The target was a TonB C-terminal domain-containing protein from Pseudomonas fluorescens, and the binder was a 65-residue minibinder.

Target sequence: MGFRMKGFAWVLVLLFSMSVQAADVQLIPVYTPNPVYPIDMWRANKSGKVRVSYWVNADGSVSDLKVLKSSHREFDRAVKRRVKTWRFKPWTPTDQRPAKIKIVAPFVFDLGSGATWASDMNTVLTTVPCSKLNEELAQTRQYFPDKPLADLHLFGYIRAYLSGVFMRGQLSDGERQIMLDDLDRAVPRILESCERNPTANYVDFLPENMRKLF

Starting binder: MTREEFEEFIDAVYEAFSKRRKRVETKNGSLEFKSYDDALEFMSDLIDDFFGSGVKSGFKKEEEK

Here is the predicted structure of the unmutated complex.
């Protein structure tokens, strides 16, 4: 199992240029992470489907989301929560380019590959290249400019590992707090190092006192 | 991490937030979340990244008239 950045779907826009008067508006996803699998549905081994409609506005935002068909309200909620955050490449409305475009989208919640577990968290994280951190940083600066950089998802995984919840019995509470504080202070240096070294693994630039844990 | 270990963590998150606590404590350590929504998102990321359960989506631009 490889590490996966926050997923977004590159959904190909249907291409019927001569049969569609607004063919010049290509919907290009910029930030379209899939809905997350609802925790309780996953625990219950329940799959499902949701079909929605929504409008993509010329500024790239999404509005007027409606559920057309659904297996379960938990899947509805997951779709609504995520899709409202979606962003598409903006366009300028003209006489030939409408100010908004209606989309009908299916979502399939699939239990999928299921069962493969169980690489330790640190083992998975040692395979993640700096280019993945650089991608997350770029997206965050563009779409969530007020988000503190220590809150990037890939730093969240380091904190979760150091917390001991997923690392059995290796740190005292005092040692753990020192390492968490050191991580937070190191965030700017790690980002700078990863910018210069996109093919390195991002854990290579963690503070020295925690690197051996990875 | 096993599914059983992850489900124990999920239970710990539910228990903490049912008591209006943001710090989730386990026998191995603790982890603090800014909100219940942040904890749900973290757990859902783990489901996707470590357990391979996911969402497939597509869209079709509605035909103009």
């Amino acid at each position: 199992m490889g590490f996966r950045m926050k997923g977004f779907a590159w959904v190909l826009v249907l291409l019927f240029s001569m049969s569609v008067q607004a063919a010049d508006v290509q919907l290009i996803p910029v930030y379209t992470p899939n809905p997350v699998y609802p925790i309780d549905m996953w625990r219950a081994n329940k799959s499902g489907k949701v079909r929605v409609s929504y409008w993509v506005n010329a500024d790239g935002s999404v509005s007027d989301l409606k559920v057309l068909k659904s297996s379960h309200r938990e899947f509805d909620r997951a779709v609504k929560r995520r899709v409202k955050t979606w962003r598409f490449k903006p366009w300028t409305p003209t006489d030939q380019r409408p100010a908004k475009i209606k989309i009908v989208a299916p979502f399939v919640f699939d239990l999928g590959s299921g069962a493969t577990w169980a690489s330790d968290m640190n083992t998975v994280l040692t395979t993640v290249p700096c280019s993945k951190l650089n991608e997350e940083l770029a997206q965050t600066r563009q779409y969530f400019p007020d988000k503190p950089l220590a809150d990037l998802h890939l730093f969240g995984y380091i904190r979760a590992y150091l917390s001991g919840v997923f690392m059995r019995g290796q740190l005292s509470d005092g040692e753990r707090q020192i390492m968490l504080d050191d991580l937070d202070r190191a965030v700017p240096r790690i980002l700078e190092s990863c910018e210069r070294n996109p093919t390195a693994n991002y854990v290579d630039f963690l503070p020295e006192n925690m690197r051996k844990l990875f | 991490m096993t599914r059983e270990e992850f489900e124990e963590f999920i239970d710990a998150v539910y228990e903490a937030f049912s008591k209006r606590r943001k710090r989730v404590e386990t026998k191995n350590g603790s982890l603090e979340f800014k909100s219940y929504d942040d904890a749900l998102e973290f757990m859902s990321d783990l489901i996707d990244d470590f357990f391979g359960s996911g969402v497939k989506s597509g869209f079709k631009k509605e035909e103009e008239k």

The site was broad. The binder's two helices lay against a hydrophobic surface that included target I39, W42, Y157 and F166, bordered by target R43, R81 and R82. Its third strand and tail ran along the target strand from K102 to D110, backbone to backbone. All structures and binding effects described here, however plausible, were computed rather than measured.

## Variant 1: D49A

Following D49A, in the second helix, the binder was predicted to bind more strongly than the starting design. The aspartate had rested against target R4 and hydrogen-bonded to target Y157. Alanine instead packed against target W117 and made a backbone hydrogen bond with target A118, while binder L46 gained target M121. A small, uncharged side chain probably let that target loop settle against the helix. This variant became the running best.

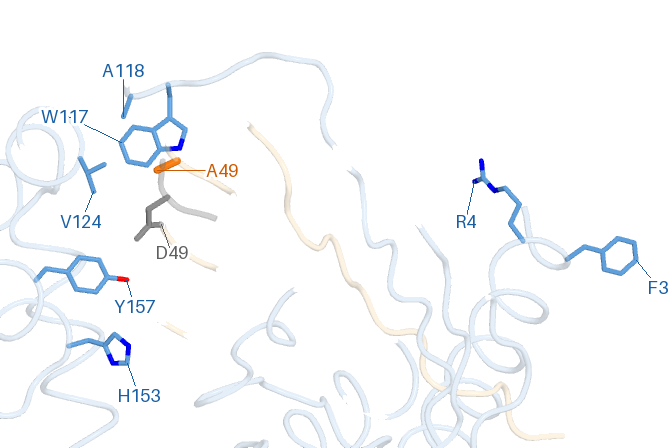
D49A, with the old side chain in gray, the new one in orange, and target residues including R4, W117, A118 and Y157 in blue. In every panel, a dashed line is a polar contact in that particular model; the text goes by what most predictions agree on, which may be fewer bonds.

## Variant 2: L40E

When L40E was evaluated, predicted binding was about as strong as the running best's. The leucine, in the second helix, had only grazed target V36 and I39. Glutamate leaned on target V36 and formed a salt bridge with target R81, but binder L46 lost target M121. The gains and losses may have cancelled, and the change was not kept.

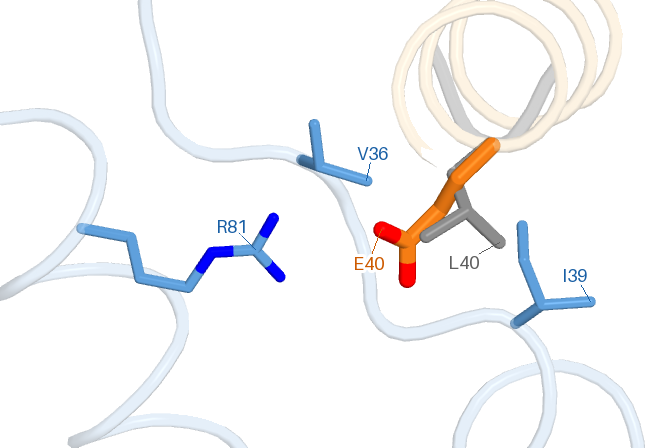
L40E beside target V36, I39 and R81.

## Variant 3: Y14K, F59L and K65L

The variant with Y14K, F59L and K65L was a worse predicted binder than the running best. In the first helix, lysine replaced the tyrosine's hydrogen bond to target D40 with a salt bridge, but sat near the like charge of target R43. In the tail, leucine lost the phenylalanine's packing against target L27, F88 and I103. Binder position 65 had no lasting contact either way. Either of the first two changes could have done the damage, and none was kept.

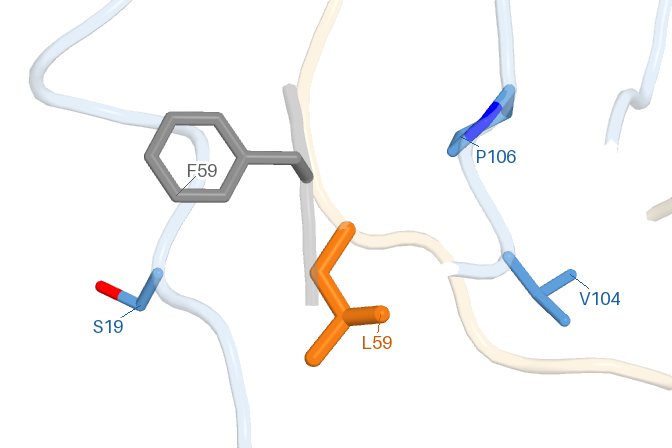
F59L near target S19, V104 and P106, with the old binder laid onto the new pose.

## Variant 4: I47W

I'd call I47W a heavy loser for predicted binding. The isoleucine, in the second helix, had sat against target W42. Tryptophan reached target Y37 and L111 as well, but binder R3 lost its hydrogen bonds to target N45 and the backbone of target W42 and R43. The bulky ring seems to have bought local contacts by disturbing the first helix. Isoleucine stayed.

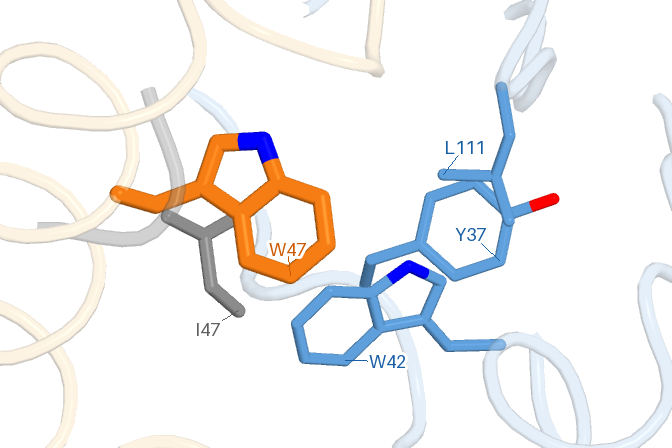
I47W among target Y37, W42 and L111, with the old binder superimposed on the new pose.

## Variant 5: Y14E, A49D and F59L

Following Y14E, A49D and F59L, modelled binding was weaker. Binder E14 made no stable contact, perhaps because target D40 repelled it. Restoring binder D49 exchanged target W117 and A118 for the old hydrogen bond to target Y157. Binder L59 moved to target W86, and the neighbouring K60 lost its backbone bond to target V104. All three changes gave something up, so I couldn't single one out, and the set was dropped.

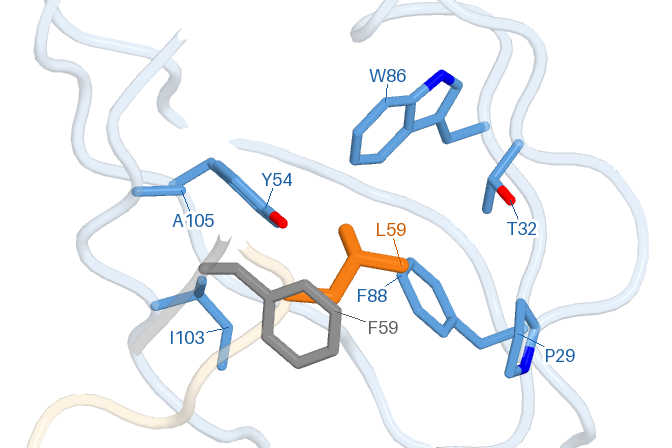
F59L with target residues including W86, F88 and I103.

## Variant 6: Y14K

Evaluated alone, Y14K was predicted to bind more weakly than the running best. The tyrosine had both packed against target D40 and hydrogen-bonded to it. Lysine again made a salt bridge there while approaching target R43. With opposite target charges so close together, a neutral polar ring probably suited the spot better than either charge. Tyrosine was retained.

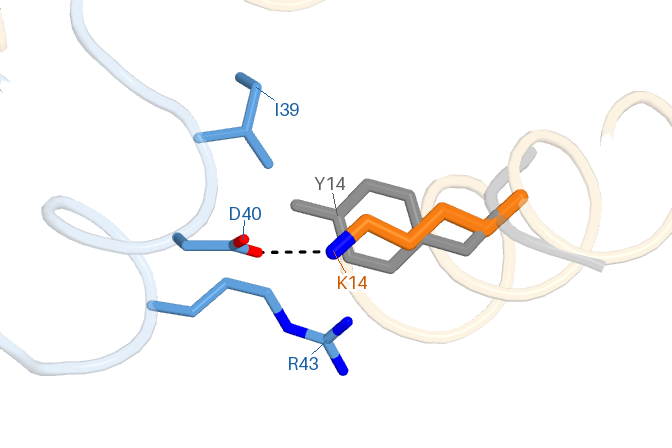
Y14K beside target I39, D40 and R43.

## Variant 7: I10V, N28S and G54A

The variant combining I10V, N28S and G54A was computed to be a worse binder than the running best. In the first helix, the shorter valine held target I39 and R43 but lost W42. Binder S28, in a loop, swapped packing against target V165 for hydrogen bonds to the backbone of target G164 and V165. Binder A54 preserved the strand pairing with target D110. Lost packing was a plausible cause, though the changes were not separated, and none was carried forward.

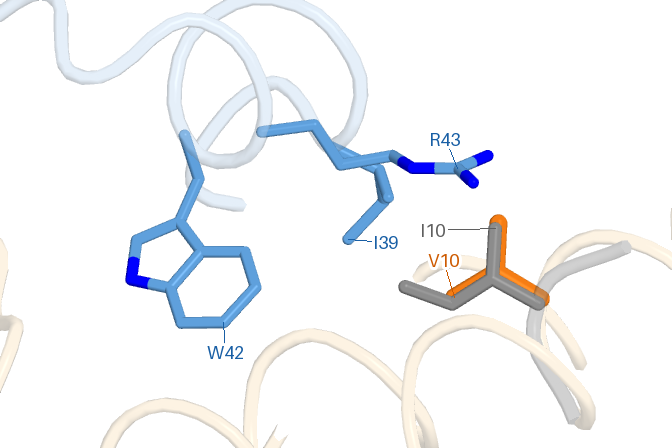
I10V facing target I39, W42 and R43.

## Variant 8: M1R, D37E and F42Y

I'd call M1R, D37E and F42Y together a large loss for predicted binding. The binder's first residue let go of target S119 and F166. In the second helix, E37 lost the salt bridge to target R81 despite keeping its charge. Binder F42 had nestled among target M121, Y157, A160 and F166, whereas tyrosine retained only A160. Its hydroxyl may have been unwelcome in that hydrophobic patch, but the other losses could have mattered as much. All three were discarded.

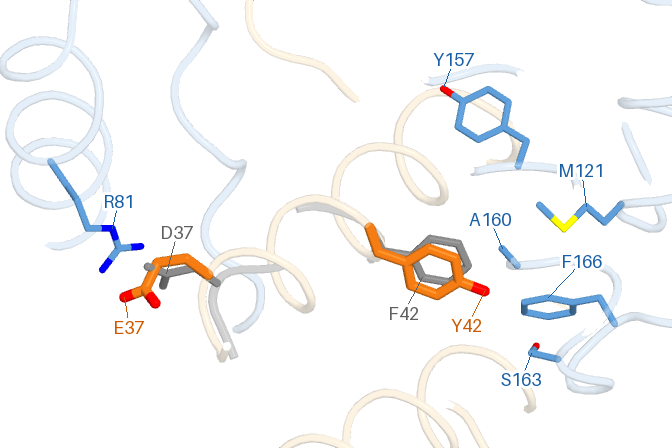
F42Y and D37E with target residues including R81, M121, Y157, A160 and F166.

## Variant 9: I47A

Following I47A, the binder was expected to hold the target more weakly. Alanine still touched target W42, but nearby binder S44 lost target V36, and binder V55 traded target Y37 for F107. Taken with the tryptophan result, this suggested that binder position 47 needed a medium-sized hydrophobic side chain. The running best was unchanged.

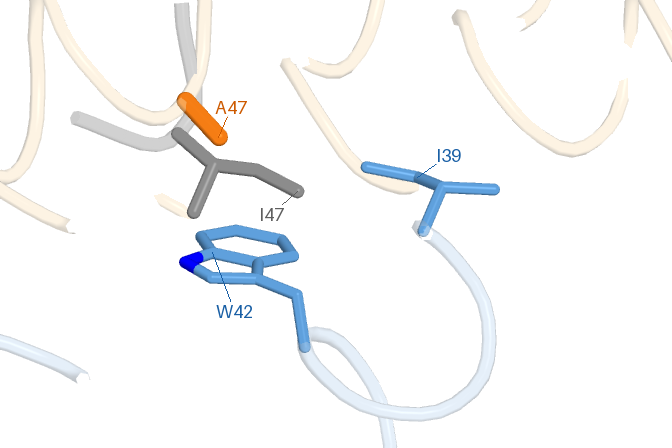
I47A next to target I39 and W42.

## Variant 10: A49D, S57N and F59L

Evaluated together, A49D, S57N and F59L gave far weaker predicted binding than the running best. Aspartate again gave up target W117 and A118. In the third strand, asparagine kept the serine's contacts with target N34 and F107. Binder L59 held target F88 but exchanged L27 and I103 for T32 and W86, and the tail's backbone bond to target V104 disappeared. Disturbing both helix and tail may explain the size of the drop. Nothing was kept.

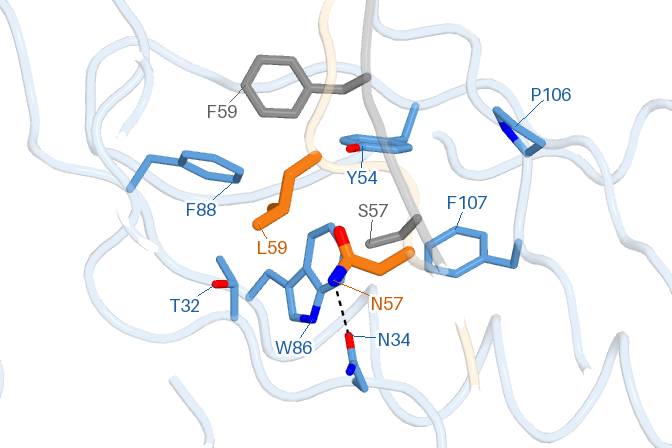
F59L and S57N near target T32, N34, W86, F88 and F107, with the old binder laid onto the new pose.

## Variant 11: I10V, M43W and A49H

Against this target, the I10V, M43W and A49H variant was a far worse predicted binder than the running best. Valine lost target I39 this time, and histidine left target W117 and A118 for V124. In the second helix, binder M43 had touched only target I39, while tryptophan added V36, W42 and the backbone of Y37. Binder R3 meanwhile lost its grip on target W42 and R43. That resembled I47W and suggested crowding, although no change was isolated. The set was rejected.

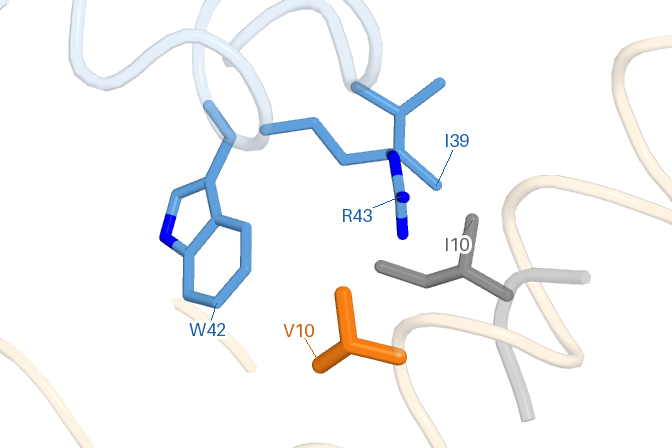
I10V with target I39, W42 and R43.

## Variant 12: S57N

I'd call S57N alone a loser for modelled binding. Serine had hydrogen-bonded to target N34 and lain against target F107, but here asparagine only brushed target P106 and F107. Binder K60 also lost its backbone bond to target V104. The longer side chain probably fitted less easily beside the paired strands, so serine remained in the running best.

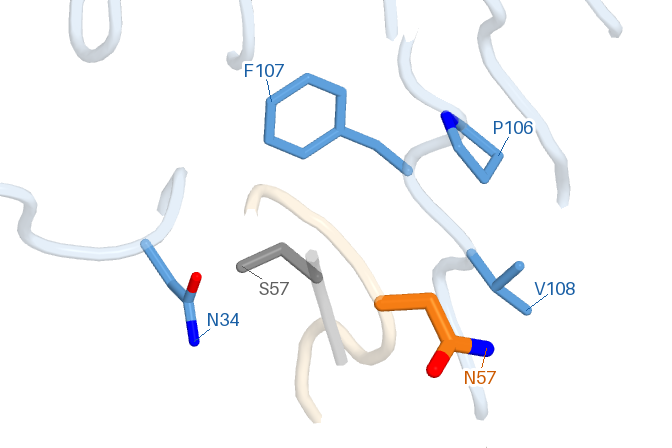
S57N beside target N34, P106, F107 and V108.

## Variant 13: E41H

Following E41H, in the second helix, computed binding weakened. The glutamate's salt bridge to target R82 gave way to packing against target H153, and binder F59 lost target L27. A mostly neutral histidine was presumably a poor substitute for an acid facing arginine. Glutamate stayed.

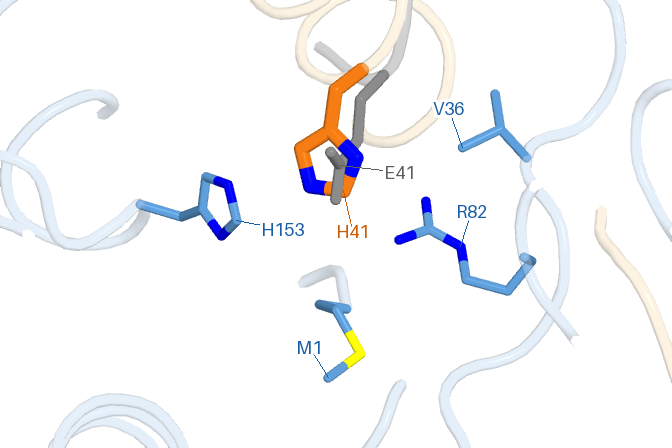
E41H with target residues including R82 and H153.

## Variant 14: L40E, D48Y and E64K

Evaluated as a set, L40E, D48Y and E64K gave stronger predicted binding than the running best. Binder E40 again met target V36 and formed a salt bridge with target R81. Binder position 48, also in the second helix, only skimmed target W117 before and after, and position 64 in the tail never held a contact.

Since L40E alone had been neutral, these contacts did not fully explain the gain. Binder L46 did keep target M121 this time, and removing two acids may have offset the added negative charge. All three changes joined D49A in the new running best.

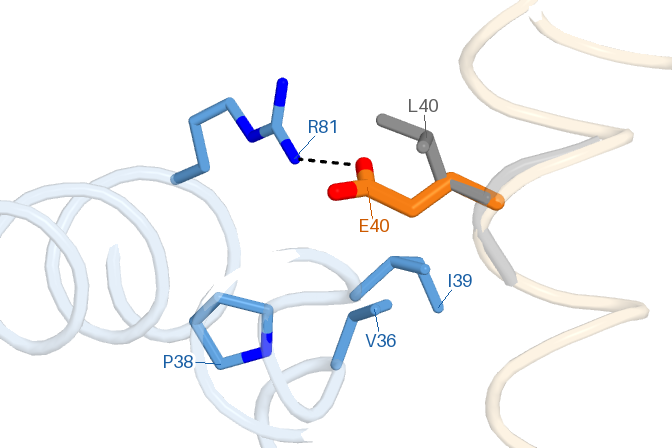
L40E near target V36, P38, I39 and R81.

## Variant 15: V55W

The V55W variant was a worse predicted binder than the new running best. Valine, in the third strand, had packed against target P35, Y37 and F109, with its backbone hydrogen-bonded to target N34. Tryptophan lay against target N34, P35, F107 and F109 but lost that bond. Binder A49 also came away from target W117 and A118, and binder L46 from target M121, as though the ring had displaced the adjoining helix. Valine was retained.

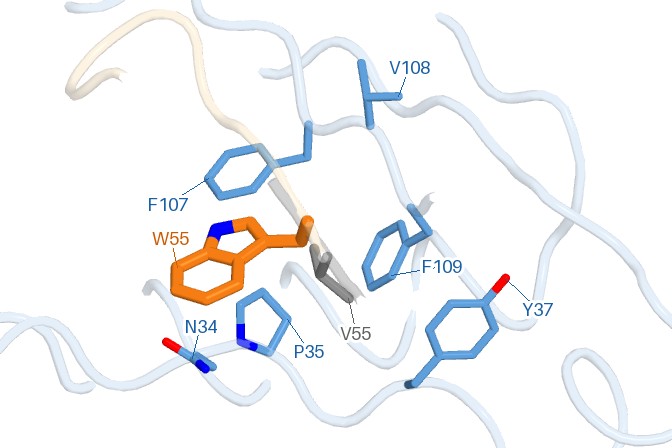
V55W among target residues including N34, P35, Y37, F107 and F109.

## Variant 16: F9W, F50Y and E62L

I'd call the combination of F9W, F50Y and E62L a loser for predicted binding. Binder W9, in the first helix, kept target V165 and F166, and binder L62 kept the tail's backbone bond to target K102. In the second helix, F50 had packed against target S119, D120 and M121, whereas tyrosine made only glancing contacts, and binder A49 lost its bond to target A118. F50Y was my main suspect, though unproven. None was adopted.

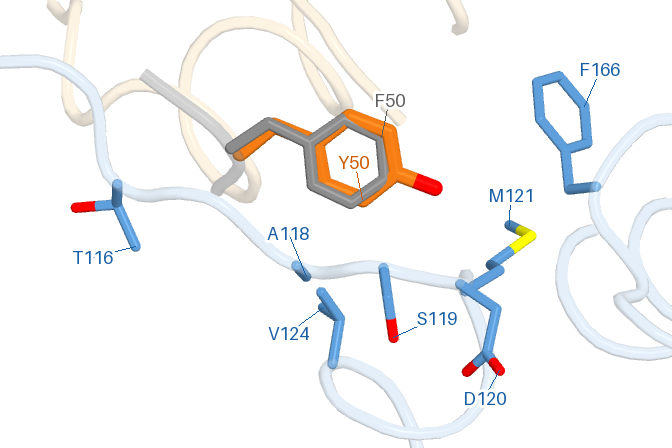
F50Y with target residues including A118, S119, D120 and M121.

## Variant 17: R3N, F50Y and K60R

Following R3N, F50Y and K60R, predicted binding was far weaker. Asparagine, probably too short to reach, lost all the arginine's contacts with target W42, R43 and N45. Binder Y50 shifted to target A118, and binder F42 and L46 both lost target M121. Binder R60 made a backbone bond with target V104, which evidently did not compensate. The blame could not be divided, and the changes were dropped.

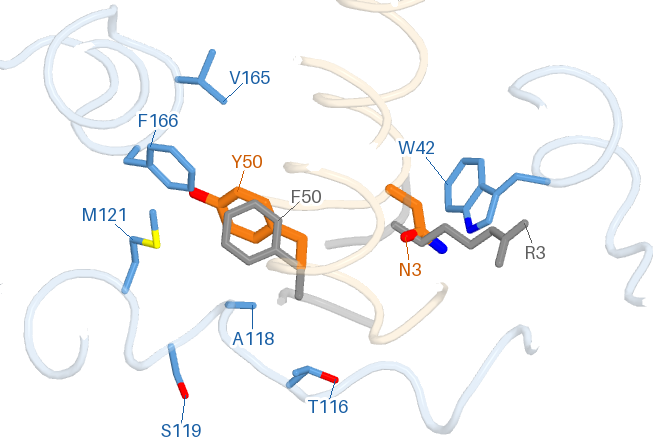
F50Y and R3N with target residues including W42, A118, S119 and M121.

## What the target wanted

The overall best was variant 14, carrying L40E, D48Y, D49A and E64K. It was predicted to bind far better than the start, and its interface was modelled with confidence.

Final binder: MTREEFEEFIDAVYEAFSKRRKRVETKNGSLEFKSYDDAEEFMSDLIYAFFGSGVKSGFKKEEKK

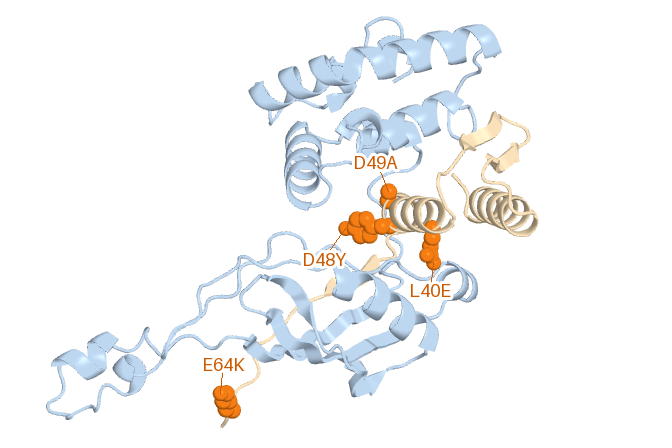
The final complex, with the target in pale blue, the binder in pale orange, and side chains that differ from the start as orange spheres.

The predictions favored a small, uncharged residue at binder position 49, against target W117 and A118. Alanine there was the only change that helped on its own. They also favored medium-sized hydrophobic residues at binder 47 and 55, a small serine at 57 beside the strand pairing, and tyrosine at 14 near target D40 and R43. Acids at binder 37, 40 and 41 suited target R81 and R82, with the clearest evidence for E41, while E40 appeared in an improvement only alongside Y48 and K64.

Less certainly, because the evidence came from combined changes, the predictions favored keeping binder R3 for its hydrogen bonds, I10 for its packing, and phenylalanines at 42, 50 and 59. They argued against tryptophan at binder 47 or 55, alanine at 47, a charge at 14, and probably an added hydroxyl at 42 or 50. Extra local contacts tended not to pay when the binder lost its hold around target W42 or along the target's W117 to M121 segment.